The target was an RNA 2',3'-cyclic phosphodiesterase from unclassified Spirochaetota: MDMRAFIAVNLPELIMEDIAQFIGECGKHQIDGINYVPAANIHITLKFLGDIEEDDLESISAELAGLKWKPTRIKTEGIGGFPDLPGARVLWIGLKSNPELVEIQSRIEEICRSFGIPPEEKSFKPHLTIARIKGKIGSKLLNFFKEFPRKTFGGFIPDGFHLFQSKLSPSGPSYKVIRSFKKGG

The starting design was a 71-residue minibinder: MSREDRNLSPAERDERREARNRRLIRALVERSPAARPFYEALEGIFSTQELLNQLQEYFAPTFLEVARALR

The two are predicted to dock like this:
């Protein structure tokens, strides 16, 4: 039986709370046409696995447990959007350049490739998705972002990463931790 | 992915997954005109698998119908 899974780094509570406050302020400038991500669902995605069979997931999980990675400080930086901020369909909080985060993501890509999971052909661009936009991002919200060209929510040193199950219902996704990969295993 | 897919090479599994992902995206966009601008804005930025994930999370009811129909 297949399950939908992804690998991600969680935010500490204080940063999550600051982002939740910021999302609330964004909502004061525009709510129509924007699906804001609940703060508890915000994370740094390292790899989507898609639909994967349980046996493969268990094997990937075992390989992930063998990864060694250095403590690294992850720092937030700025507000952006894909494809760009004025035309955004995905609104995000940026992260400062972090070679160790890039390295661990590359190691995860190598593991996943051996199980036939499609590689990411684009450069890894770590970010925190905070909204998806159905309509258009309006001038009030864009002007609000212009006041914060280098908005930061601080930084933290993660103590691990997690394998998540994503279950999709008509109301959207819900996430459940399958396994945590912390310092010491 | 079925048990018989375990006999495929990683490259063959990759191709099978990519083909399925593209089929799901196409079916979703055909069923939901609102998904087309979303897909077109993001296709050059995300891999097919990551783009499908974005579409699934945003157009969940339509995706569930499409996924059921393609079984």
């Amino acid at each position: 039986m297949d399950m939908r899974a992804f690998i991600a780094v969680n935010l500490p509570e204080l940063i999550m709370e600051d982002i939740a406050q910021f999302i609330g302020e964004c909502g004061k400038h525009q709510i129509d046409g924007i699906n804001y991500v609940p703060a508890a669902n915000i994370h740094i995605t390292l790899k989507f696995l898609g639909d994967i069979e349980e046996d493969d997931l268990e094997s990937i999980s075992a390989e992930l447990a063998g990864l060694k990675w250095k403590p690294t400080r992850i720092k937030t930086e700025g507000i952006g959007g894909f494809p760009d901020l004025p035309g955004a369909r995905v609104l995000w909080i940026g992260l400062k350049s972090n070679p160790e985060l890039v390295e661990i993501q590359s190691r995860i890509e190598e593991i996943c490739r051996s199980f036939g999971i499609p590689p990411e052909e684009k450069s890894f661009k770590p970010h925190l998705t905070i909204a998806r936009i159905k309509g258009k991002i309006g001038s009030k919200l864009l002007n609000f972002f212009k006041e914060f060209p280098r908005k930061t929510f601080g930084g933290f040193i993660p103590d691990g990463f997690h394998l998540f199950q994503s279950k999709l219902s008509p109301s959207g996704p819900s996430y459940k931790v399958i396994r945590s990969f912390k310092k010491g295993g | 992915m079925s048990r018989e897919d375990r006999n495929l090479s990683p490259a063959e599994r990759d191709e099978r997954r990519e083909a399925r992902n593209r089929r799901l995206i196409r079916a979703l966009v055909e069923r939901s005109p609102a998904a087309r601008p979303f897909y077109e804005a993001l296709e050059g930025i995300f891999s097919t698998q990551e783009l499908l994930n974005q579409l699934q999370e945003y157009f969940a009811p339509t995706f569930l119908e499409v996924a059921r129909a393609l079984r």

The site spanned several target strands and loops. Binder helix 1 lay against target S114, G116 and P118, and helix 2 against F82, P83 and R89. Helix 3 presented polar side chains to target R4 and R132, while helix 4 covered target L168 to P170.

All structures and effects on binding described here were computed predictions, not measurements. Each mutant was made from and compared with the parent sequence, the best design up to that point, and only improvements were carried forward.

The P10→S mutant was predicted to bind less tightly than the parent sequence. In helix 1, proline had rested on target S114, whereas serine only grazed R113 and G116. Binder D14 also lost its backbone hydrogen bond to target G116, suggesting that the rigid proline helped position this helix.

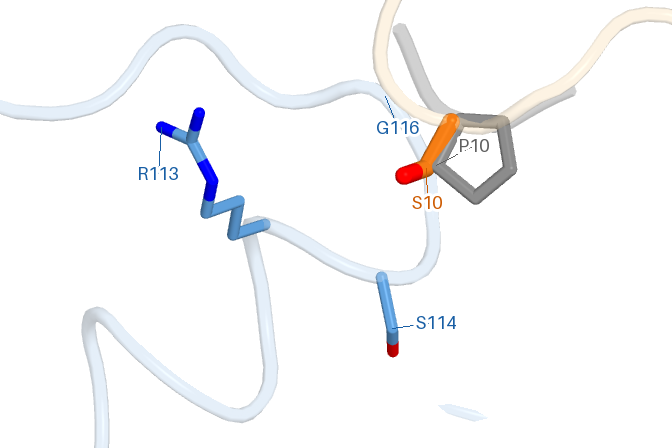
P10→S beside target R113, S114 and G116, with the old side chain in gray, the new one in orange and target residues in blue. The close-ups each come from a single predicted structure, whose polar contacts are dashed; the discussion ignores those that don't recur across predictions.

S2→E + E57→Q probably made no difference to modelled binding. Binder position 2 lay in a loop at the fringe of the interface. In helix 3, glutamine gave up the salt bridges to target R4 and R132 and the hydrogen bond to Y175. It still hydrogen-bonded to R132 and touched P173, which may have sufficed.

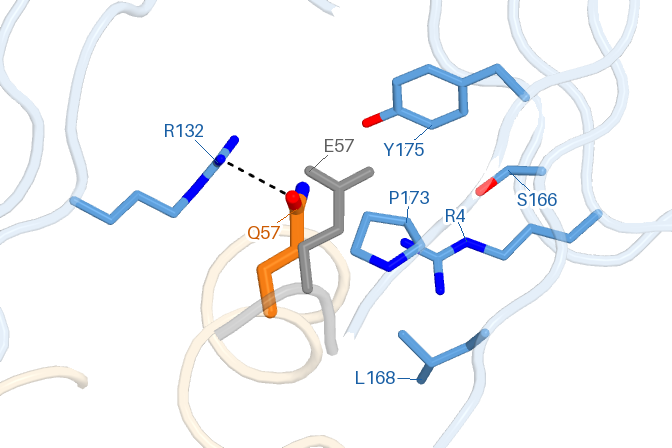
E57→Q among target R4, R132, P173 and Y175.

With M1→N + I45→R, predicted binding went down. The binder's first residue hardly met the target in either form. In helix 2, arginine kept isoleucine's contact with target F82 but not P83, and binder N53 lost its hydrogen bond to target R4. A long, charged side chain may suit this nonpolar patch poorly, although neither substitution was tested alone.

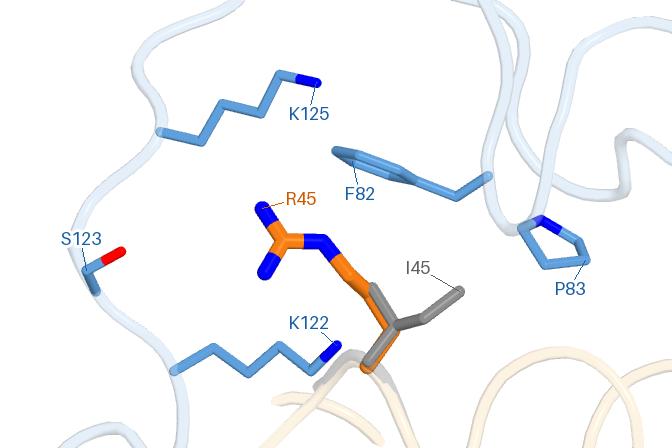
I45→R near target F82, P83 and K122.

The Q54→N mutant was expected to bind about as tightly as the parent sequence. The shorter amide still reached from helix 3 to hydrogen-bond with target R132. Binder Q49 and N53 lost their hydrogen bonds to the target, at no evident cost.

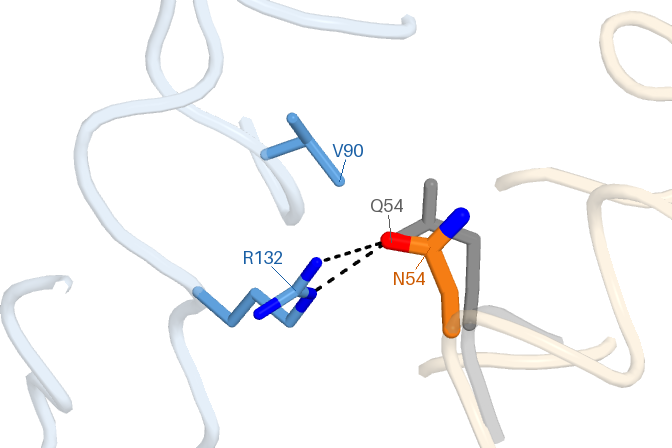
Q54→N beside target V90 and R132.

L42→Y greatly impaired predicted binding. Leucine in helix 2 had nestled against target F82 and R89. The mutant could not be placed reliably on the target, so no new contacts explained the result; possibly the large, hydroxyl-bearing ring did not fit.

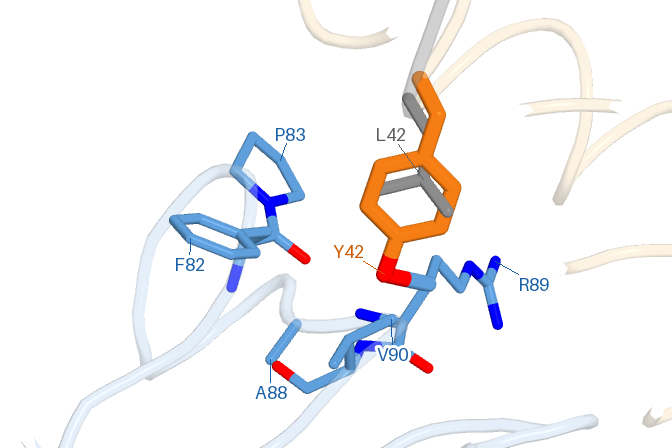
L42→Y with target F82, P83, R89 and V90.

With Y58→W, computed binding stayed flat. Tryptophan in helix 3 remained against target R132 and K134 but lacked tyrosine's contacts with N35 and I133 and its hydrogen bond to the K134 backbone. That bond therefore appeared dispensable.

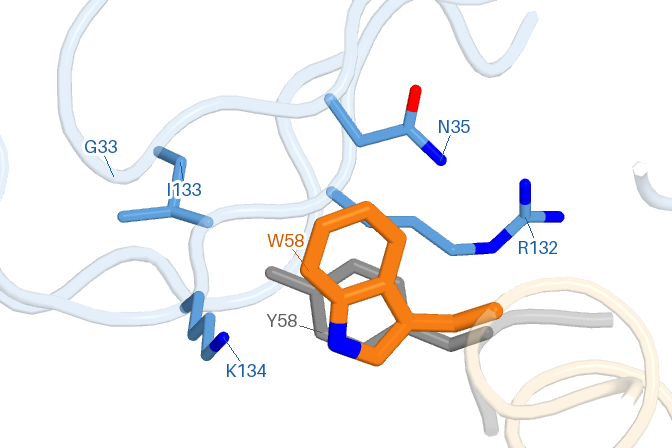
Y58→W among target N35, R132, I133 and K134.

The L64→T mutant was predicted to hold the target about as well as the parent sequence. Leucine had covered target L168, S169 and P170, while the smaller threonine made no lasting contact. Binder A60 also left target L168, implying that this packing by helix 4 contributed little.

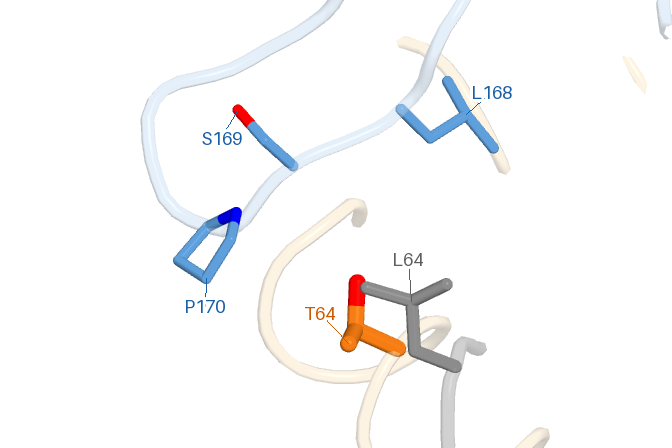
L64→T near target L168, S169 and P170.

E50→R + L64→Y probably impaired binding, according to the model. Arginine in helix 3 removed a like-charge pairing with target E120 and hydrogen-bonded to target H127, while tyrosine preserved leucine's contacts. Helix 1, however, lost packing against target S114 and P118 and its backbone-to-backbone bond with G116. Those distant losses may have outweighed the local gains, but neither substitution could be singled out.

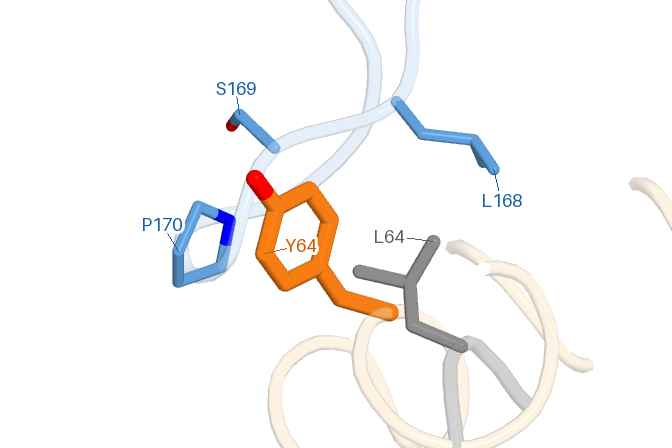
L64→Y beside target L168, S169 and P170.

With R13→W, predicted binding fell below that of the parent sequence. Arginine had touched target G116, and tryptophan reached P118 as well. Yet binder P10 left target S114, and binder D14 lost its backbone bond to G116, so the bulky ring may have unseated helix 1.

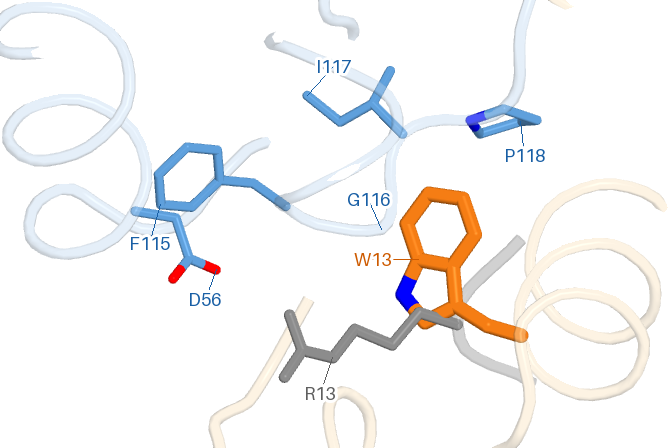
R13→W near target D56, G116 and P118.

The E18→L + I45→T mutant was predicted to bind more tightly and became the parent sequence. Leucine in helix 1 kept glutamate's contact with target P118, offering the proline ring a nonpolar partner. Threonine retained target F82 but not P83, and binder R17 gained a salt bridge to target D56. A better match to P118 was a plausible cause, though either substitution could have been responsible.

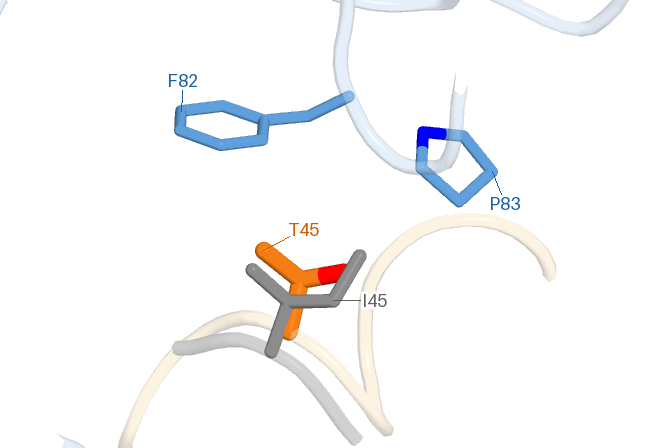
I45→T beside target F82 and P83.

Q54→D probably weakened modelled binding. Aspartate replaced the hydrogen bond to target R132 with a salt bridge, but binder D14 lost its backbone bond to target G116, and binder Q49 lost touch with target P118. The cost may thus have arisen away from the substitution itself.

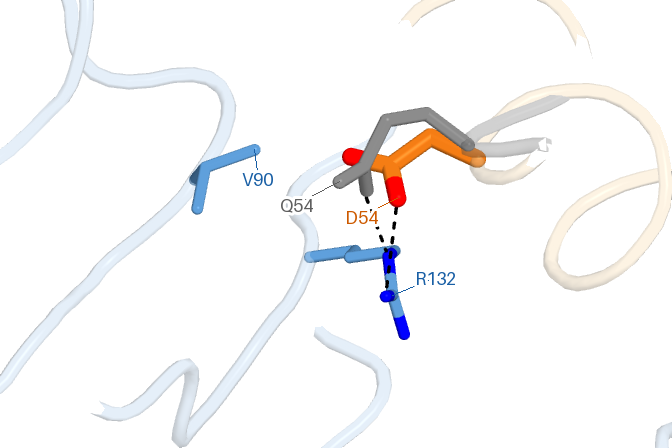
Q54→D with target V90 and R132.

With D14→A, predicted binding rose, and the substitution was kept. Alanine preserved the backbone hydrogen bond to target G116 and the packing against G116 and P118. No new contact explained the gain, but a methyl group is generally cheaper to shield from water than a carboxylate, which may have helped against this uncharged stretch of loop.

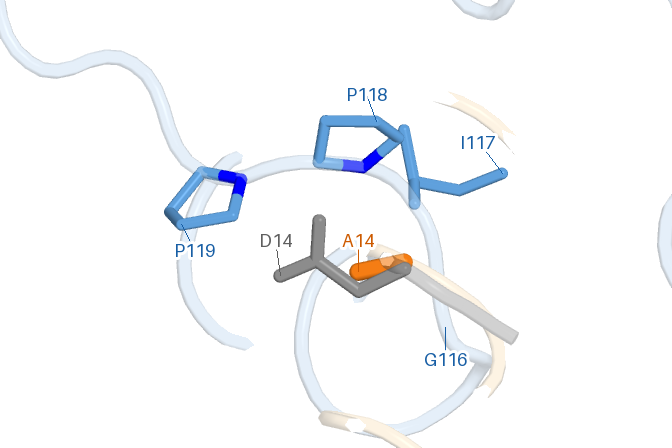
D14→A along target G116, I117, P118 and P119.

The L42→A mutant was expected to bind less tightly than the parent sequence. Alanine still touched target F82 but no longer reached R89, suggesting that it was too small to fill the space leucine had occupied.

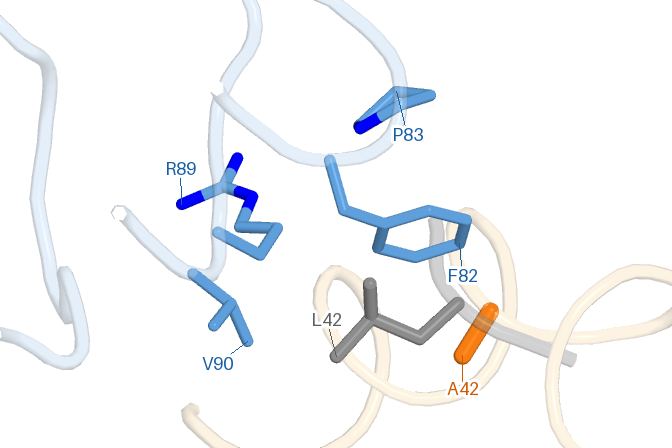
L42→A near target F82, R89 and V90.

Y58→L probably improved binding in the model and joined the parent sequence. Leucine stayed against target N35, R132 and K134, giving up I133 and the hydrogen bond to the K134 backbone, while binder F59 gained contact with K134. Since tryptophan had brought no benefit, a compact aliphatic side chain may have fitted better than a ring among these long target side chains.

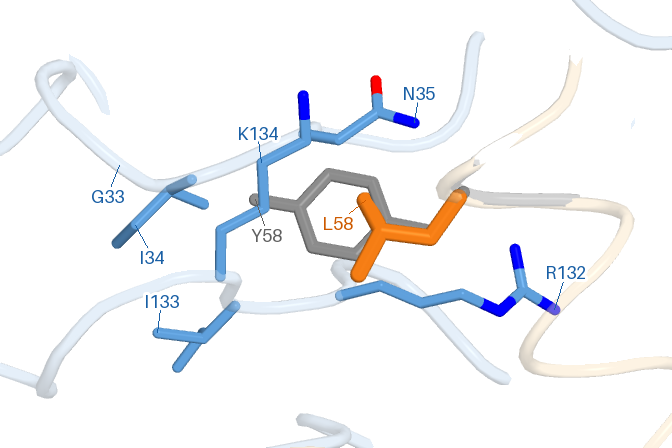
Y58→L among target N35, R132, I133 and K134.

With L42→F, computed binding went down. Phenylalanine kept target F82 and R89 and added P83 and V90, so the contacts did not explain the decline. Taken with the alanine and tyrosine mutants, it suggested that this position depended on leucine's size and shape.

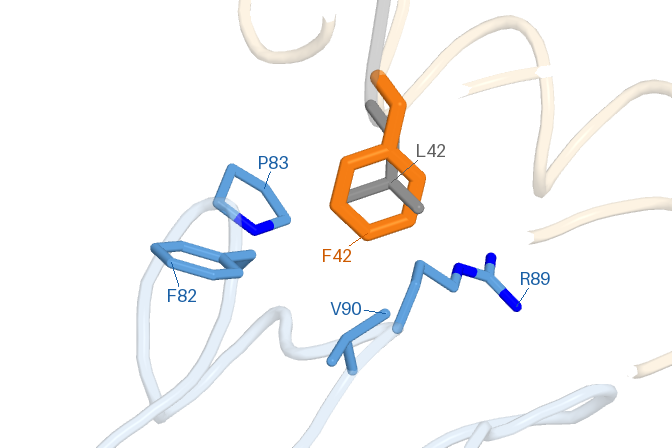
L42→F with target F82, P83, R89 and V90.

The E4→P + Q54→D mutant was predicted to bind about as tightly as the parent sequence. Binder loop position 4 had no stable target partner before or after. Aspartate again formed a salt bridge with target R132, this time without loss of the backbone bond to target G116. That might explain the milder outcome, although both the added proline and the changed parent sequence complicated the comparison.

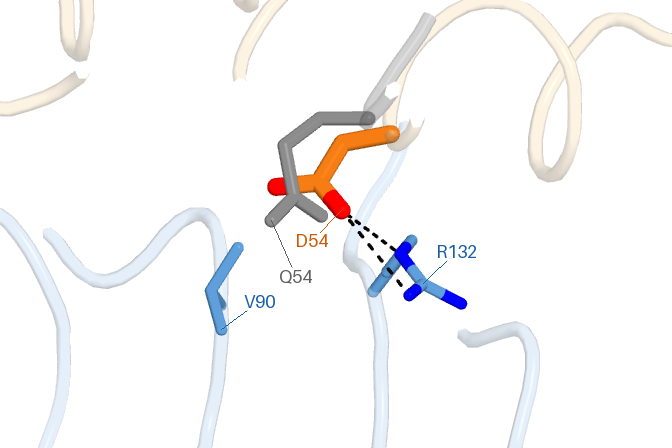
Q54→D beside target V90 and R132.

R13→K + Q56→D probably left modelled binding unchanged. Where binder R13 had only brushed the target, lysine formed a salt bridge with target D56 and touched G116. In helix 3, the new aspartate turned a hydrogen bond with target R4 into a salt bridge. The added attraction may merely have offset the cost of removing water from the charges.

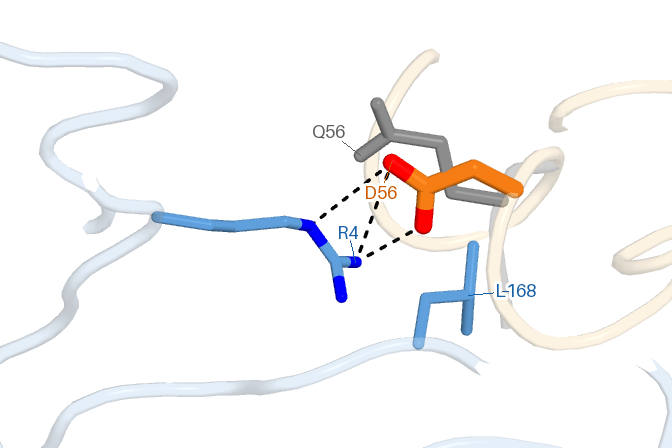
Binder Q56→D near target R4 and L168.

The best design carried D14→A + E18→L + I45→T + Y58→L and was predicted to bind far better than the starting design, with a confidently modelled interface.

Its sequence was: MSREDRNLSPAERAERRLARNRRLIRALVERSPAARPFYEALEGTFSTQELLNQLQELFAPTFLEVARALR

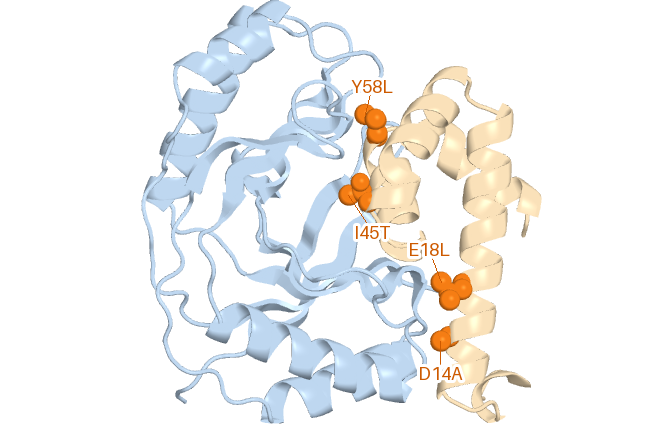
The final complex, with the target in pale blue, the binder in pale orange and the side chains changed from the start as orange spheres.

Against this target, the predictions favored a binder whose helix 1 sat closely on the target's G116 to P118 loop. That meant proline at binder position 10 and alanine at 14, with R17 reaching target D56. Leucine at 18 and threonine at 45 were favored as a pair. Binder position 42 called for leucine against target F82 and R89, and position 58 did best with leucine against target N35, R132 and K134. Polar side chains at binder 54, 56 and 57 engaged target R4 and R132, although extra salt bridges there brought no predicted gain, and position 64 tolerated threonine.

The predictions argued against aromatic rings or alanine at binder 42, serine at 10, tryptophan at 13 and, less certainly, arginine at 45. They also favored protecting the backbone hydrogen bond between binder position 14 and target G116: every mutant seen to lose it was predicted to bind less well, whatever contacts it gained.